Student: The target is a UTP23-like rRNA-processing protein from flowering plants: MKVKKQKRHRRAVRFYTACFGFREPFKVLCDGTFVHHLLVNKIVPADTAIANILGAQVKLFTTRCVLEELRSLGKSYTDSYNAAQILSTARCDHEQRKSAVNCLTEVIGEKNDEHFYVATQDAELRRKFHEVCYLNYLLL

The starting minibinder is: QLSESTLRLVRELLEEMQRFAKALRAGASEEEIEEIEDKIFALMQILAKEKELRKLFEKFFKLYQQILEIADDDDDDDELDSIFSDFREDLQ

The predicted pose of the binder on its target:
Amino acid sequence: MKVKKQKRHRRAVRFYTACFGFREPFKVLCDGTFVHHLLVNKIVPADTAIANILGAQVKLFTTRCVLEELRSLGKSYTDSYNAAQILSTARCDHEQRKSAVNCLTEVIGEKNDEHFYVATQDAELRRKFHEVCYLNYLLL
Amino acid sequence: QLSESTLRLVRELLEEMQRFAKALRAGASEEEIEEIEDKIFALMQILAKEKELRKLFEKFFKLYQQILEIADDDDDDDELDSIFSDFREDLQ
Repeated sequence: MKVKKQKRHRRAVRFYTACFGFREPFKVLCDGTFVHHLLVNKIVPADTAIANILGAQVKLFTTRCVLEELRSLGKSYTDSYNAAQILSTARCDHEQRKSAVNCLTEVIGEKNDEHFYVATQDAELRRKFHEVCYLNYLLL
Repeated sequence: QLSESTLRLVRELLEEMQRFAKALRAGASEEEIEEIEDKIFALMQILAKEKELRKLFEKFFKLYQQILEIADDDDDDDELDSIFSDFREDLQ
């Protein structure tokens, strides 16, 4: 299972590189569900783990809206909030907090001009990106 | 109405997709799989550059993903035949 899933991720990397010009370091936009998933499964360091999955160098991003969402979940998510703070912050112009789903959807946009891969465990975000934009690759 | 060059591209891409599915089913080496994928991706890149061909690109992208999902399953011969049959009907 792990070997087959890793092969699928690496084929996707070849696809986006060939068809859309994605280049290393690959940008991975993470939501809070993904950061939490990595922590509870003790997958550290996160950038090394994702780089091994994709077979390439990566740079991990999140947004201010994701950080605020994690902070609002309270003390049981403090470790996830702290882990997410270490990531680079992609531009997010939302003065009023948006849900991670809505924020990431807007940051990616229709064309995914920044060439983000999306890393999430959120079912709503997965559904949105599968239905709306073939230019996004979901890292689960 | 599609041009003759576009129709040739569609036929060639469909042929390579079938080779891809058969190679995955047969357990071909990663080297052989990647060679077929390189041809598929080059043809798809041509579709991606043409605004009028965007819907075709999306159809072939979905086909590529379906092949990968089914090739990992235990018994996928009937499903693959169904996928290609449905795809040809959808191209109409």

Where do they meet?

Tutor: Binder helices 2 and 3 face a helical stretch of the target, with basic K4, K7, R8, R10, R11 and R14 and a largely hydrophobic patch of A12, F15, Y16, A18, C19 and F20. Target loop residues C133 and Y134 lie nearby. No binder here has been made or tested; structures and outcomes alike are computed.

Student: The first trial is F to Y at position 61, in helix 3, where the phenylalanine rests against target F15. Does it impair binding?

Tutor: No, predicted binding improves, and this becomes the incumbent. Tyrosine keeps target F15, reaches C133 and Y134, and hydrogen-bonds to the C133 backbone. Its hydroxyl probably anchors the binder to that loop.

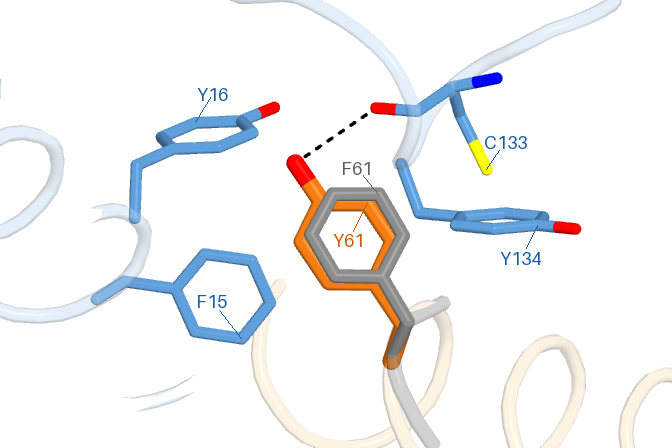
F to Y at position 61, old side chain gray and new orange, with target F15, Y16, C133 and Y134 blue. Throughout, dashed lines are the polar contacts of just the one model drawn; the text goes by what most predictions agree on, which may be fewer bonds.

Student: Would A to I at position 48 and E to L at 58 make the binder better? The alanine grazes target C19 and F20; the glutamate contacts Y134.

Tutor: Probably not; predicted binding is worse. Isoleucine meets target F20 and leucine keeps Y134, so these contacts don't explain the decline.

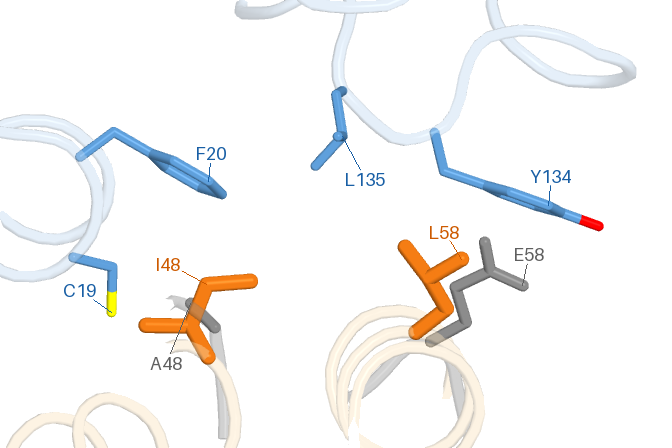
A to I at position 48 and E to L at 58, with target C19, F20 and Y134.

Student: In helix 2, binder E34 hydrogen-bonds to target R14, and binder E37 forms salt bridges with target R11 and R14. After E to W at position 34 and E to K at 37, does binding go down?

Tutor: Yes, sharply, in the prediction. The binder shifts, tryptophan lies against target R8, and lysine finds no lasting partner. The arginines plausibly repel it, though either mutation could be responsible.

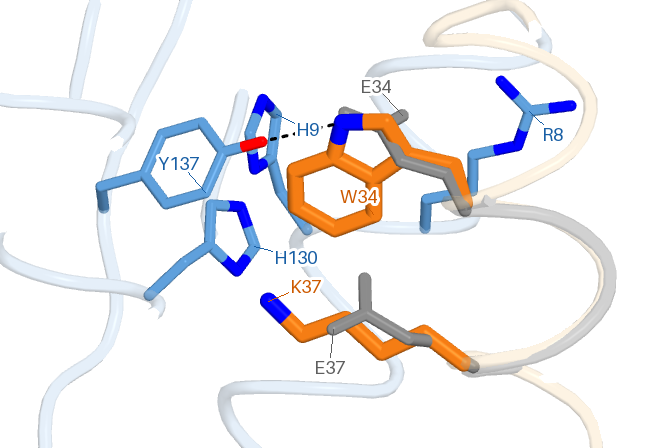
E to W at position 34 and E to K at 37, with target R8, H9 and H130.

Student: Which direction does affinity move with E to Q at position 30, where the glutamate pairs with target K7?

Tutor: Nowhere much; predicted affinity stays put, as does the incumbent. Glutamine only brushes K7, suggesting that salt bridge is dispensable.

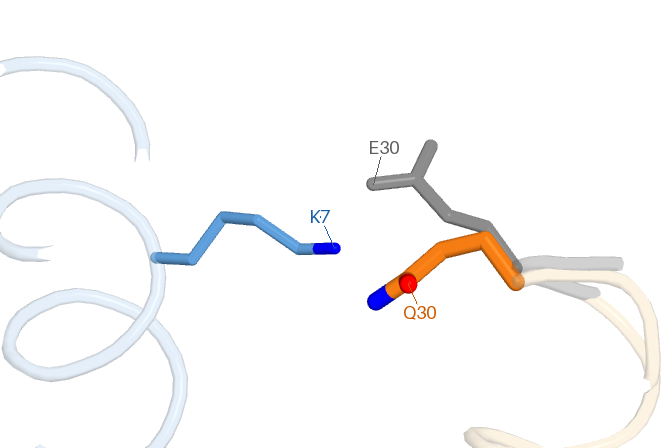
E to Q at position 30, with target K7.

Student: Take E to K at position 37, D to E at 38, Q to D at 45 and E to R at 58. The first two pair with target R14, the glutamine bonds to the A18 backbone, and the last contacts Y134. Indicate the direction of any change.

Tutor: Steeply downward, by prediction. The binder repositions and arginine bonds to the backbone of target H130, but positions 37 and 38 disengage and 45 loses its hydrogen bond. The lost salt bridges are a likely cost.

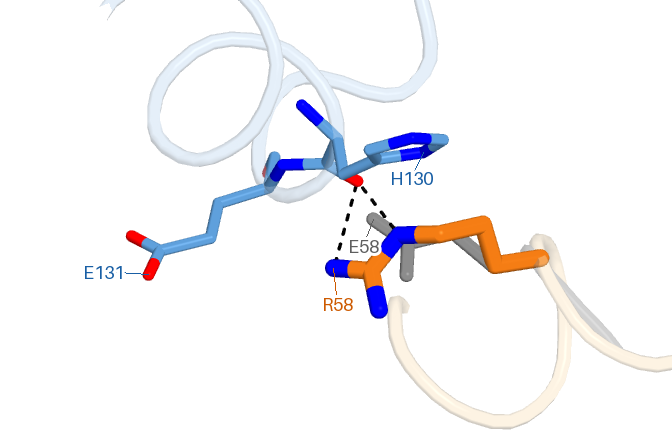
E to R at position 58, with target H130 and E131.

Student: Binder F41, in helix 2, nestles against target R14, F15 and A18. Does F to R at position 41 impair binding?

Tutor: Yes, predicted binding is impaired. The binder moves, and arginine keeps target F15 and A18 but loses R14. A positive charge probably suits this greasy, arginine-flanked spot poorly.

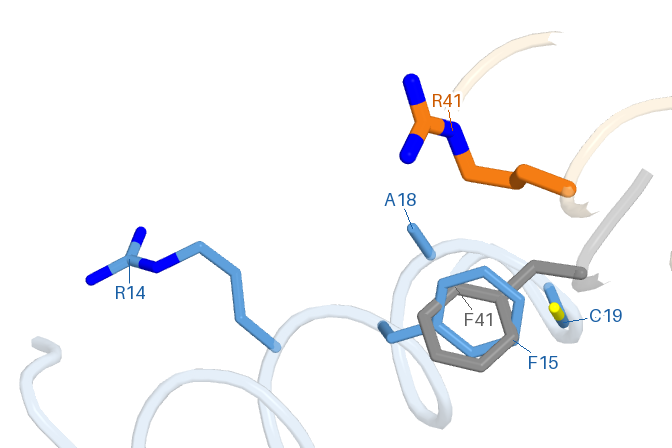
F to R at position 41, with target R14, F15 and A18.

Student: Would L to E at position 68 and D to N at 72 make the binder better? The leucine touches target R11; the aspartate has a backbone hydrogen bond with K4.

Tutor: Probably not; the modelled binding looks worse. Glutamate forms salt bridges with target R8 and R11, and asparagine keeps the K4 bond. Perhaps the new pairs cannot repay the cost of stripping water from glutamate, but the contacts give no clear answer.

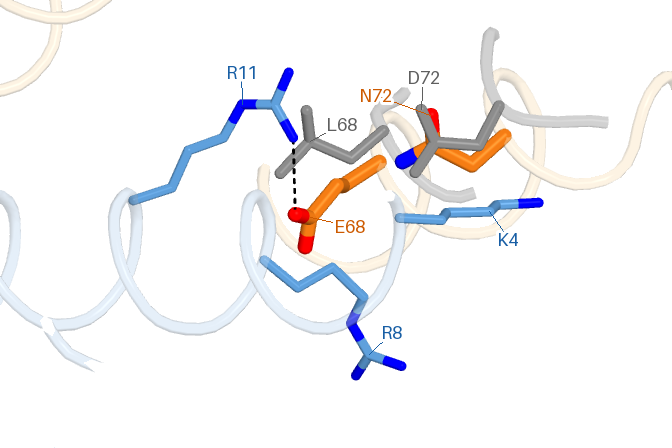
L to E at position 68 and D to N at 72, with target K4, R8 and R11.

Student: Next come E to K at position 34, F to Y at 57, E to N at 58 and Y to F at 64. Position 34 contacts target R14, 57 contacts F15, F20 and Y134, 58 contacts Y134, and 64 skims R11. Does binding go down?

Tutor: Yes, predicted binding falls greatly, and no reliable complex emerges. Lysine beside target R14 is one suspect.

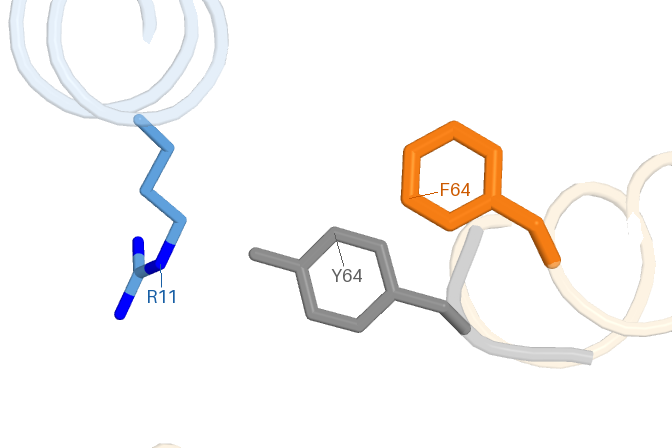
Y to F at position 64, overlaid on the earlier pose, with target R11.

Student: Which way does affinity move with E to R at position 37, F to L at 41, F to I at 57 and E to R at 58? Position 37 pairs with target R11 and R14, both phenylalanines touch F15, and 58 touches Y134.

Tutor: Far downward, in the prediction, with the binder's placement uncertain. Charge reversal and lost aromatic packing may both contribute.

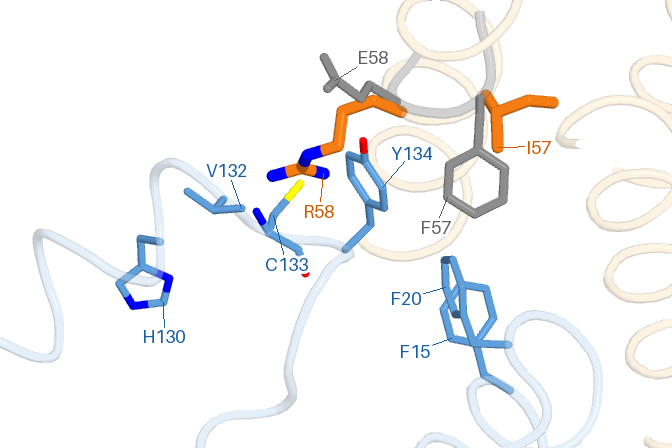
F to I at position 57 and E to R at 58, overlaid on the earlier pose, with target F15, F20 and Y134.

Student: Consider E to S at position 37, F to M at 41, E to R at 58 and D to P at 72, whose target partners include R11, F15, Y134 and K4, respectively. Indicate the direction of any change.

Tutor: Downward: predicted binding deteriorates badly, leaving no trustworthy contacts to inspect. Serine cannot form salt bridges, and proline may distort helix 3.

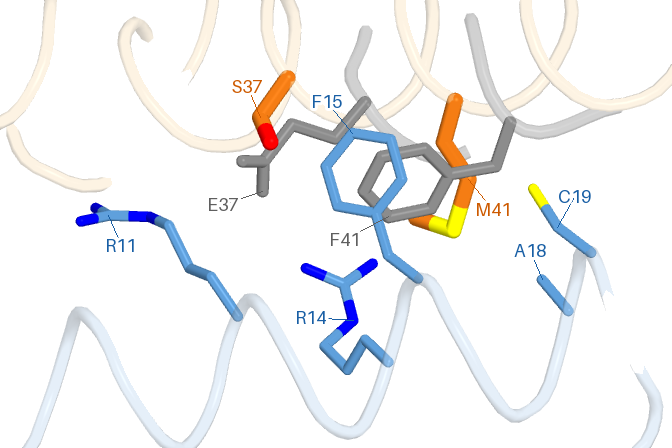
E to S at position 37 and F to M at 41, with target R11, R14 and F15.

Student: Do E to Q at position 34, A to M at 48, F to Y at 57 and E to R at 58 impair binding? The first contacts target R14, the second grazes C19 and F20, and the others share Y134.

Tutor: Yes, predicted binding is severely impaired. Without a dependable structure, the cause is unclear.

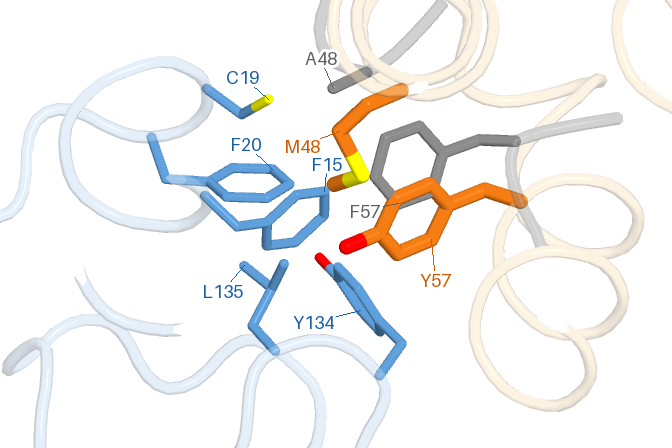
A to M at position 48 and F to Y at 57, with target C19, F20 and Y134.

Student: Would just E to Q at position 34 and E to I at 37 make the binder better? Both glutamates engage target R14, and the latter also R11.

Tutor: Probably not; the prediction is far worse, with no convincing placement. Merely neutralizing this acidic pair appears very costly.

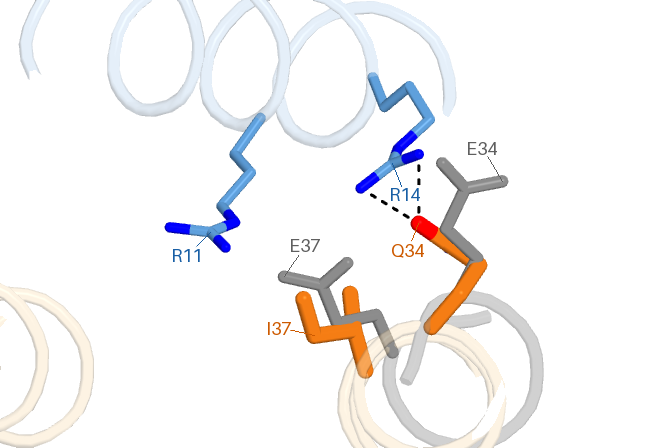
E to Q at position 34 and E to I at 37, with target R11 and R14.

Student: After E to D at position 34 and D to Q at 72, which contact target R14 and K4 respectively, does binding go down?

Tutor: No, predicted binding stays about level, and the incumbent remains. Aspartate pairs with target R10, R11 and R14, while glutamine keeps the backbone bond with K4. Extra salt bridges need not bring a gain.

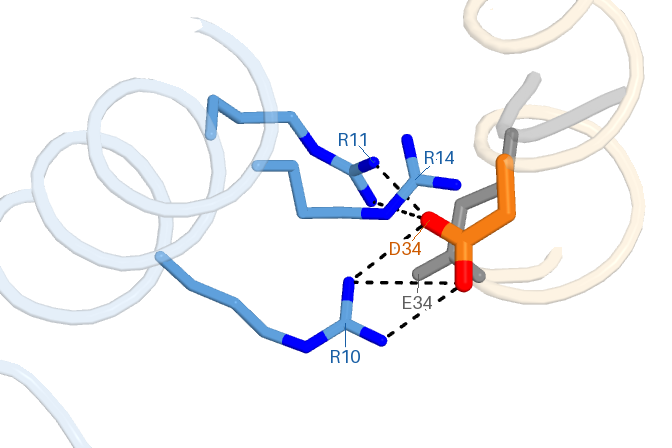
E to D at position 34, with target R10, R11 and R14.

Student: Which direction does affinity move with E to D at position 34 and Y to Q at 61? The glutamate contacts target R14; the tyrosine, F15, C133 and Y134.

Tutor: Upward, by prediction, and both mutations enter the incumbent. Aspartate pairs with target R11 and R14. Glutamine keeps the bond to the target's C133 backbone, adds one to Y16 and touches F20. Its amide may fit this junction better, though its effect isn't isolated.

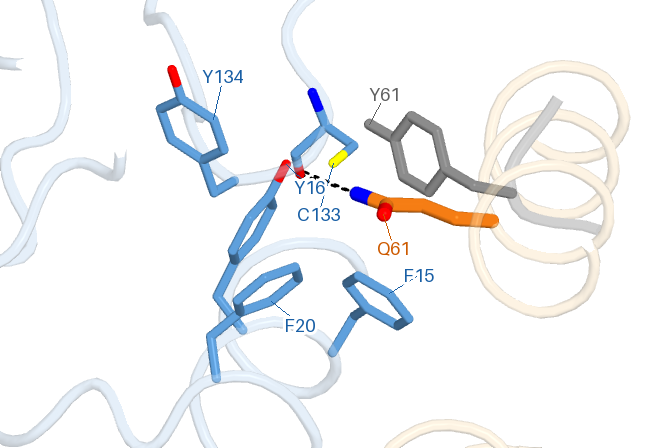
Y to Q at position 61, with target F15, Y16, F20 and C133.

Student: Binder Q61 makes those hydrogen bonds, while binder D74, in a loop, has no stable target partner. For Q to L at position 61 and D to S at 74, indicate the direction of any change.

Tutor: Downward: predicted binding deteriorates. Leucine still touches target F15, F20 and C133 but loses the hydrogen bonds, a likely cause, although position 74 may contribute.

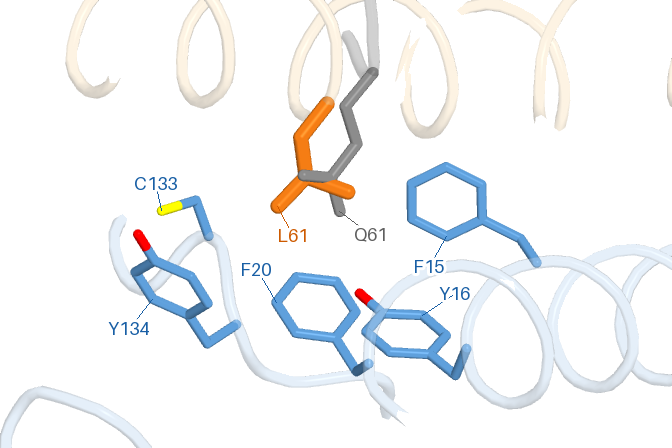
Q to L at position 61, with target F15, Y16, F20 and C133.

Student: Now Q to R at position 45, A to K at 48, Q to F at 65 and L to I at 68. Position 45 bonds to the backbone of target A18, 48 has no regular partner, 65 brushes Y16, and 68 touches R11. Do they impair binding?

Tutor: No, predicted binding improves, giving a new incumbent. Arginine keeps the backbone bond. Lysine lies along target C19 and F20, phenylalanine covers A12, F15 and Y16, and isoleucine meets R8 and R11. Broader packing probably outweighs the lost bond between binder Q61 and target Y16, but no single mutation can take the credit.

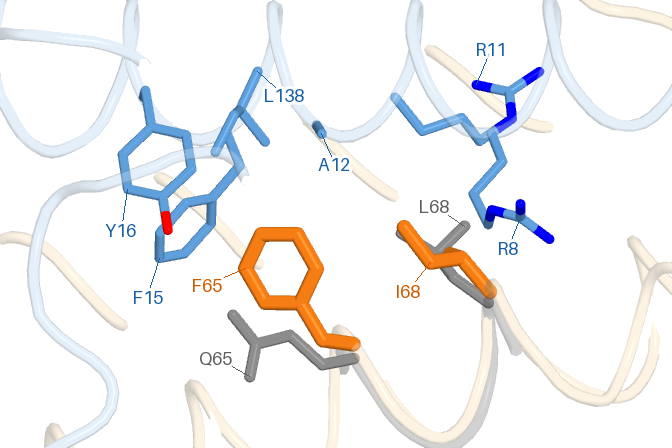
Q to F at position 65 and L to I at 68, with target R8, R11, A12, F15 and Y16.

Student: Which design is best overall?

Tutor: That incumbent, predicted to bind far better than the start. It carries D34, R45, K48, Q61, F65 and I68: QLSESTLRLVRELLEEMQRFAKALRAGASEEEIDEIEDKIFALMRILKKEKELRKLFEKFQKLYFQIIEIADDDDDDDELDSIFSDFREDLQ

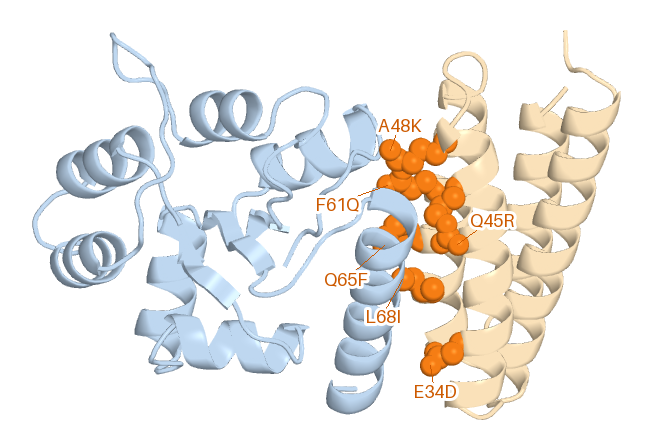
The final complex, target pale blue and binder pale orange, with mutated side chains as orange spheres.

Student: What does this target want from a binder?

Tutor: The predictions favor acids at binder positions 34, 37 and 38, facing the target's arginines, while the charge at 30 seems optional. Over the hydrophobic patch around target F15 and F20, they favor binder F41, accompanied by M44, F57 and F65, with a nonpolar residue at 68. Position 61 appears to prefer a side chain that can both pack and hydrogen-bond, although the final model shows only packing there. They argue against neutralizing or reversing the acidic pair at 34 and 37, placing arginine at 41, or assuming that added contacts mean tighter binding.